The surface this nanobody covers on an AlpA family transcriptional regulator from Burkholderiales has three parts: an extended stretch at the N-terminus, a loop rich in proline and leucine, and a helix near the C-terminus. Nothing here is measured in a lab; every structure and every outcome comes from a computer model.

Target: MNPPTQITYPAGALLRVSQICRNTKTGQPGLLPINRATWYKWIAAGRVPEGRKLGEKTTVWPIEQVLNIGHAADA

Starting nanobody: QVQLQESGGGLVQAGGSLRLSCAASGTLAGAVYSGWYRQAPGKEREFVATIWSYGSTDYADSVKGRFTISRDNAKNTVYLQMNSLKPEDTAVYYCAVLINGETVTLYWGQGTQVTVSS

Computed backbone of the complex, before any changes:
């Protein structure tokens, strides 16, 4: 069994939900240890801003917003 | 670059305890979170536990009440205390740490085997 692959992004990266959250069907990790359902609950609660649309079918978040989730959660 | 090395795995009887350690070769100052995943043969990798930079913790339902994640920032080490172990806890346990440095990088350890016999 090979160890998991390191995930790296530059500062200022724009991330899709599939890059942010783990895939619960495959076990594939995302940047955060949460699933999509949790991510969208956090958005609905106002803990994470809504995503920014790039074109018709692509929603992204700046990586800085993704990294600030823990601080907002404790407010 | 940060390298993570897990230790503390081994063979233990059901009902027993183990404490896993994850030592970092570099500073963990500013880590967004540290956590543990596990993977049993033939199964997908499974989330186990997370400790966030602000101290809050999250656990998979299957380990709540039995496992405790903690960290020692002075030693750059994250721990997983595993109590009341069951055969279904048998897996390779991987440490993961998200570092916000020059890049934003999720680092992984090489894994440590935990085997729980009935």
């Amino acid at each position: 069994m090979n160890p998991p692959t390191q995930i790296t992004y530059p500062a200022g990266a724009l991330l899709r939900v599939s890059q942010i959250c783990r895939n619960t069907k495959t076990g594939q990790p995302g940047l955060l240890p949460i699933n999509r359902a949790t991510w969208y609950k956090w958005i609905a609660a106002g803990r994470v801003p809504e995503g920014r649309k790039l074109g018709e079918k692509t929603t992204v978040w700046p990586i800085e917003q993704v990294l600030n989730i823990g601080h907002a959660a404790d407010a | 670059q940060v390298q993570l090395q897990e230790s503390g795995g081994g063979l233990v009887q059901a009902g027993g305890s183990l404490r896993l350690s994850c030592a970092a070769s570099g500073t963990l100052a500013g880590a967004v979170y540290s956590g543990w995943y596990r993977q049993a043969p033939g199964k997908e990798r499974e989330f186990v536990a997370t400790i966030w930079s602000y101290g809050s913790t999250d656990y998979a339902d299957s380990v709540k009440g039995r496992f405790t994640i903690s960290r020692d920032n002075a030693k750059n080490t994250v721990y997983l205390q595993m109590n009341s172990l069951k055969p279904e806890d048998t897996a390779v346990y991987y440490c993961a740490v998200l570092i916000n440095g020059e890049t934003v990088t999720l680092y992984w350890g090489q894994g440590t085997q935990v085997t729980v016999s009935s």

Numbering runs sequentially along each chain, with no antibody scheme. At the start, the binder's CDR3 lies along the target's N-terminal strand, with backbone hydrogen bonds from Val104 to target Tyr9 and from Leu106 to target Ile7. Binder Tyr33 and Trp52 rest on the loop at target Leu32 and Pro33, while binder Tyr54 reaches the helix. Replacements are always in the binder, and each mutant is compared with the working design, the best so far.

The first mutant, Leu98Phe with Asn100Trp, scores far below the starting design. Leu98 lies against target Leu31, and Asn100 against target Leu67. The mutant has no reliable pose, so its contacts are unknown, but two aromatic rings may be too bulky here.

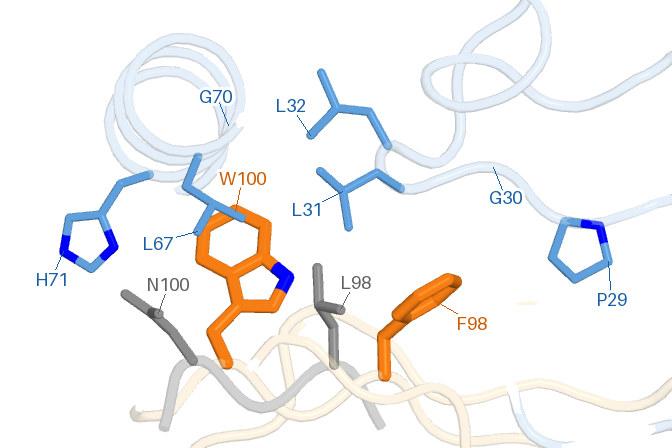
Leu98Phe and Asn100Trp near target Leu31 and Leu67, with old side chains in gray, new ones in orange and target residues in blue. The close-ups each come from a single predicted structure, whose polar contacts are dashed; the text follows the consensus of the predictions, so the two can differ.

Leu106Asp with Tyr107Asn brings a large predicted loss. Leu106 packs against target Ile7 and Tyr107 against target Gln6, and without them the model cannot place the binder with confidence. A charge beside nonpolar Ile7 is a plausible cause.

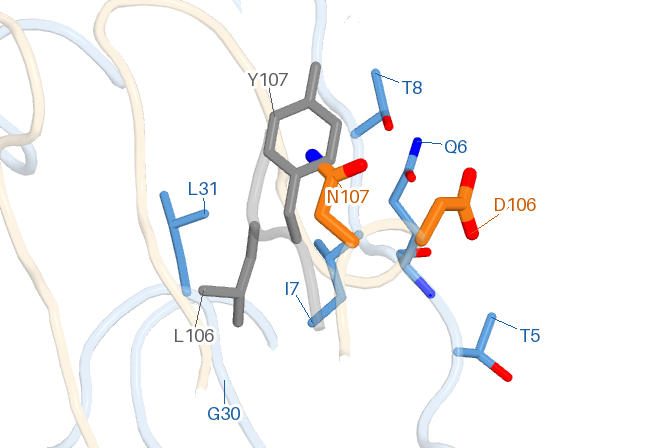
Leu106Asp and Tyr107Asn near target Gln6 and Ile7, with the mutant laid onto the earlier pose.

With Val32Ile, Leu98Met and Thr103Glu, the modelled interface improves. The longer Ile32 settles against target Leu67, which valine only grazes. Flexible Met98 keeps target Leu31 and adds Tyr9, while Glu103 touches target Thr8 as threonine does. Binder Tyr33 also shifts its hydrogen bond from the backbone of target Leu31 to that of Gly30. Fuller nonpolar packing may explain the gain, though no replacement is tested alone. This becomes the working design.

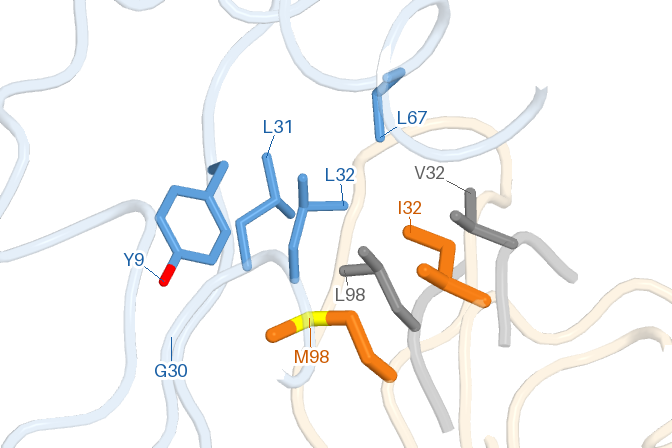
Leu98Met and Val32Ile near target Tyr9, Leu31 and Leu67.

Combining Tyr33Arg, Thr105Leu and Leu106Ala is expected to hurt badly. No dependable pose emerges. The mutant gives up the Tyr33 ring on target Leu32 and Pro33, the Thr105 hydroxyl bonded to target Thr8, and most of the side chain covering target Ile7 and Pro29. Any of these could matter.

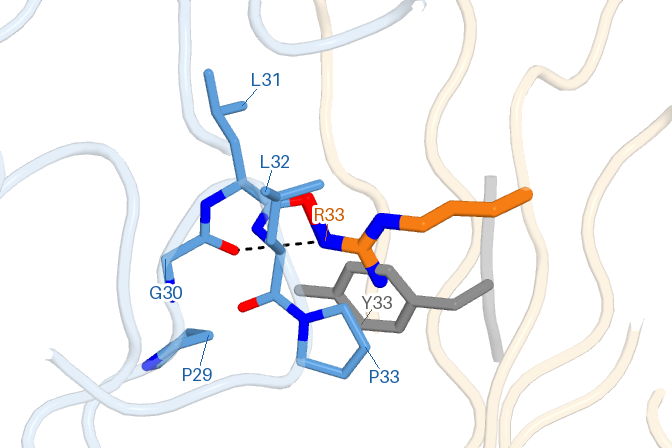
Tyr33Arg beside target Gly30, Leu32 and Pro33.

Tyr33Ile, Thr50Ser and Tyr107Arg together underperform severely in silico, and the pose is uncertain. Tyr33 and Thr50 both touch target Pro33, so shrinking them probably weakens the hold on the loop, and isoleucine has no hydroxyl to offer. The arginine's effect at target Gln6 cannot be separated out.

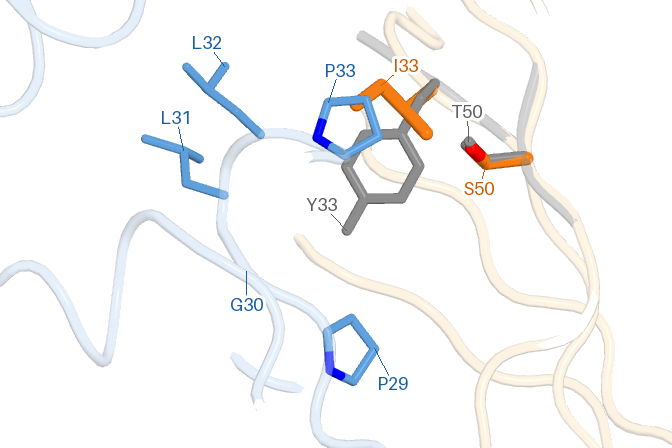
Tyr33Ile and Thr50Ser near target Leu32 and Pro33, with the mutant laid onto the earlier pose.

For Trp52Val, Tyr54Asn and Leu106Trp, the predicted loss is large. Trp52 spans target Pro33, Ile34, Gly70 and Asp74, a reach valine cannot match, and Tyr54 lies on target His71 and Asp74. Tryptophan may also crowd Leu106's site, but the pose is too doubtful to tell.

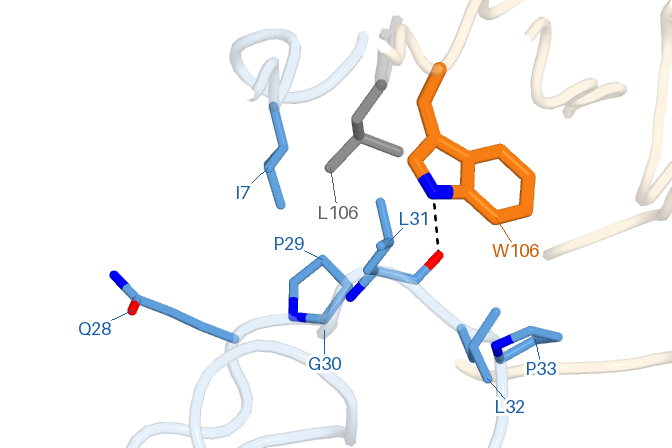
Leu106Trp near target Ile7, Pro29 and Leu31.

The pair Tyr54Leu and Val104Pro scores well below the working design. Leu54 keeps target Asp74 but leaves His71. Pro104 retains a backbone bond to target Tyr9 and touches Ile63 and Leu67, yet loses valine's packing on Tyr9 and Leu31. Proline also lacks a backbone NH, which makes it an awkward strand partner.

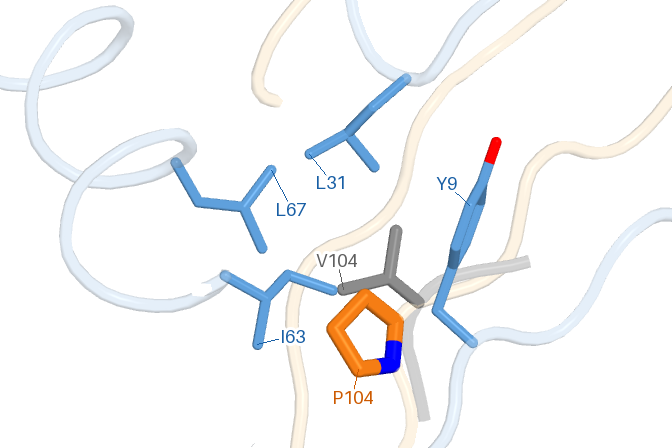
Val104Pro among target Tyr9, Leu31, Ile63 and Leu67.

When Ala29Asp accompanies Val104Pro, the modelled interface deteriorates sharply. Position 29 has no lasting contact with the target in either form, while Pro104 gives up the same packing as before. The shared proline is the likely cause of both losses.

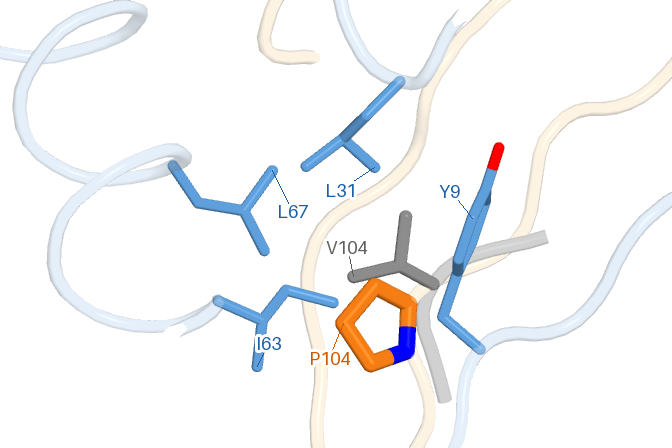
Val104Pro with target Tyr9, Leu31, Ile63 and Leu67 around it.

Ala31Ile with Tyr54Leu outperforms the working design in silico and takes its place. Neither residue at position 31 steadily touches the target, and Leu54 holds target Asp74 while releasing His71. The contacts do not explain the gain, but Leu54 is evidently tolerated, which further implicates proline in the earlier pairing.

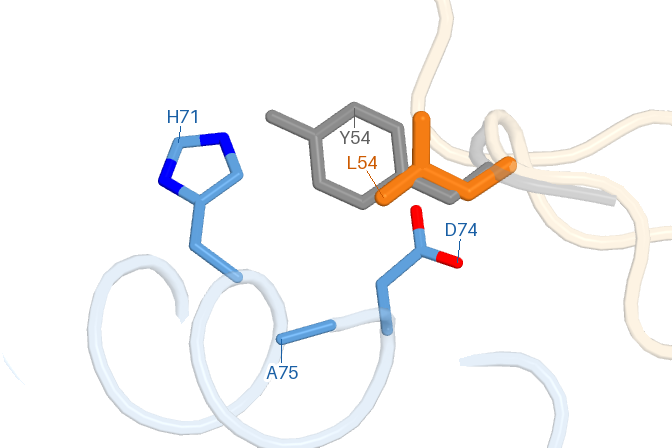
Tyr54Leu near target His71, Asp74 and Ala75.

Tyr33Arg, Leu54Phe, Asp58Asn and Thr105Asp give a steep predicted loss. The model settles on no pose. Besides removing the Tyr33 ring, this mutant neutralizes Asp58, which forms a salt bridge with target Arg22. The effects of the other two replacements, beside target Asp74 and Gln6, cannot be told apart from these.

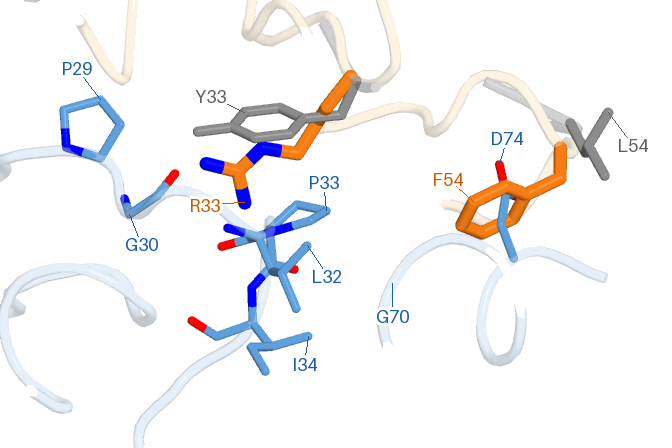
Tyr33Arg and Leu54Phe near target Pro33 and Asp74, with the mutant laid onto the earlier pose.

The mutant with Tyr33Asp and Met98Tyr scores far lower than the working design. Asp33 still touches target Pro33 but loses Leu32 and the bond to Gly30. Tyr98 leaves target Tyr9 for the loop, hydrogen bonding to the backbone of Pro29. That new bond apparently cannot make up for the lost packing.

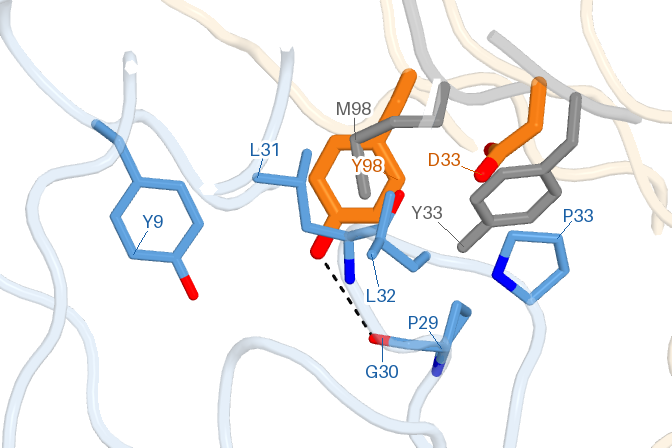
Met98Tyr and Tyr33Asp near target Tyr9, Pro29, Leu32 and Pro33.

Ser34Arg, Leu54Arg, Ser56Arg and Thr57Pro are together expected to help. Arg54 keeps leucine's contacts with target Asp74 and adds a hydrogen bond to its backbone. Arg56 bonds to the backbone of target Ala73, where serine makes no steady contact. The end of a helix exposes carbonyl oxygens, which suit arginine's long, positive side chain and may explain the gain. Positions 34 and 57 stay clear of the target. All four are carried forward.

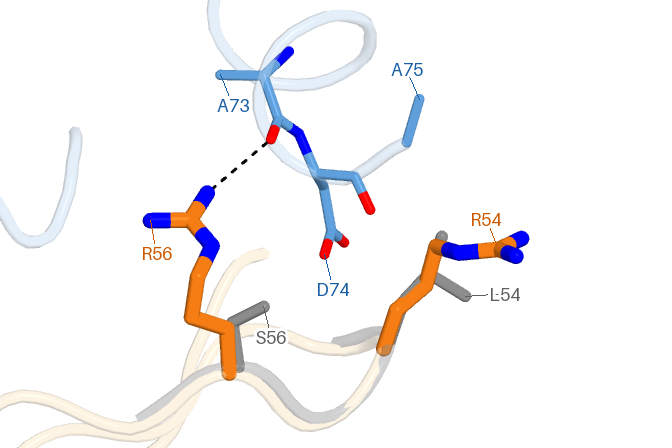
Leu54Arg and Ser56Arg beside target Ala73, Asp74 and Ala75.

Ile32Asn with Leu106Phe underperforms by a wide margin in silico. Position 32 trades light contacts with several target residues for a faint one with Leu31. Phe106 keeps the backbone bond to target Ile7 but shifts its packing from Ile7 to Tyr9, Gly30 and Leu31, and binder Met98 loses Tyr9. The ring may displace its neighbour, so touching more residues need not mean a better fit.

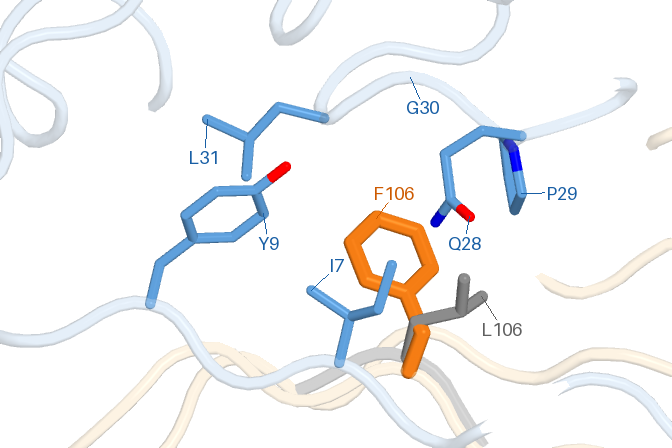
Leu106Phe among target Ile7, Tyr9, Pro29 and Leu31.

A large predicted loss follows Arg54Tyr, Arg56Gly, Met98Leu and Glu103Thr. The hydrogen bonds to target Ala73 and Asp74 vanish, with Tyr54 resting on His71 instead. Leu98 no longer reaches target Tyr9, while Thr103 still touches Thr8. Undoing the contacts behind earlier gains probably accounts for the drop.

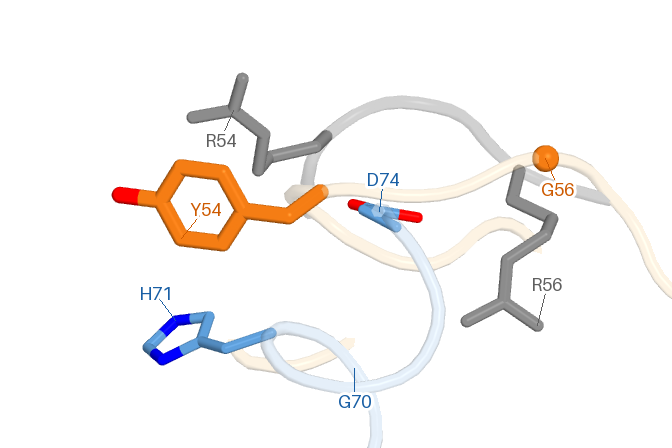
Arg54Tyr and Arg56Gly near target His71 and Asp74, with the old binder laid onto the new pose.

Under Arg56Gln and Tyr107Arg, the modelled interface deteriorates greatly. Gln56 touches target Ala73 without arginine's hydrogen bond. Arg107 gains a bond to target Gln6, yet the binder's framework loses target Met1. Either the missing bond at the helix or the missing ring could be responsible.

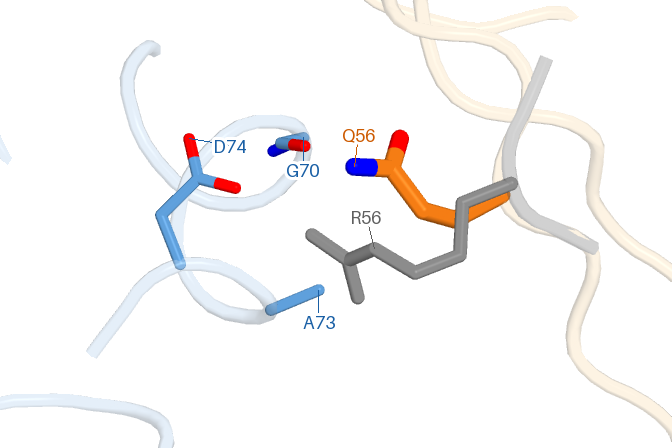
Arg56Gln near target Ala73 and Asp74, with the old binder laid onto the new pose.

Ile32Glu, Tyr33Arg, Asp58Lys and Val104Glu score far below the working design. No credible pose remains. Lys58 would face the like charge of target Arg22, and Glu104 would put an acid among target Tyr9, Leu31, Ile63 and Leu67. The other two replacements add charge where nonpolar contacts had been.

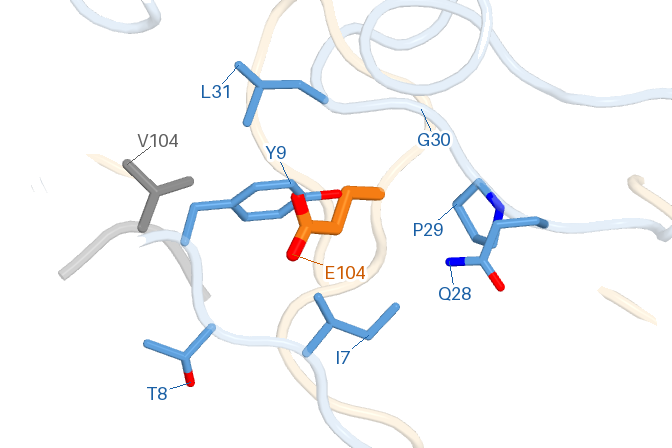
Val104Glu near target Tyr9 and Leu31, with the mutant laid onto the earlier pose.

The best design is therefore the working design carrying Ala31Ile, Val32Ile, Ser34Arg, Tyr54Arg, Ser56Arg, Thr57Pro, Leu98Met and Thr103Glu. It scores far above the start, with a confidently predicted interface.

Final nanobody: QVQLQESGGGLVQAGGSLRLSCAASGTLAGIIYRGWYRQAPGKEREFVATIWSRGRPDYADSVKGRFTISRDNAKNTVYLQMNSLKPEDTAVYYCAVMINGEEVTLYWGQGTQVTVSS

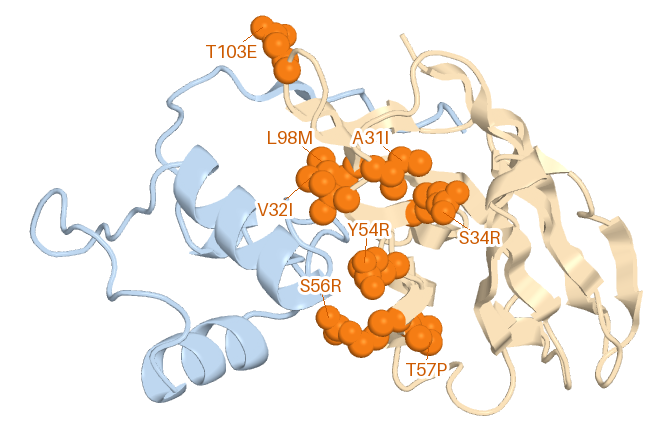
The final complex, with the target in pale blue, the binder in pale orange and side chains that differ from the start as orange spheres.

For this target, the predictions favor a CDR3 that pairs with the N-terminal strand and offers moderately sized nonpolar side chains: Val104 and Leu106 against target Tyr9 and Ile7, and Met98 reaching Tyr9 and Leu31. They favor binder Tyr33 and Trp52 on the loop around target Pro33, Tyr107 beside target Gln6, and an acidic Asp58 opposite target Arg22. At the helix end they favor long hydrogen bond donors, Arg54 and Arg56, facing target Asp74 and Ala73. They disfavor proline or charge at binder position 104, charged, tiny or aromatic residues at 106, rings at 98 and removal of Tyr33. Because every mutant combines replacements, each of these preferences remains an inference.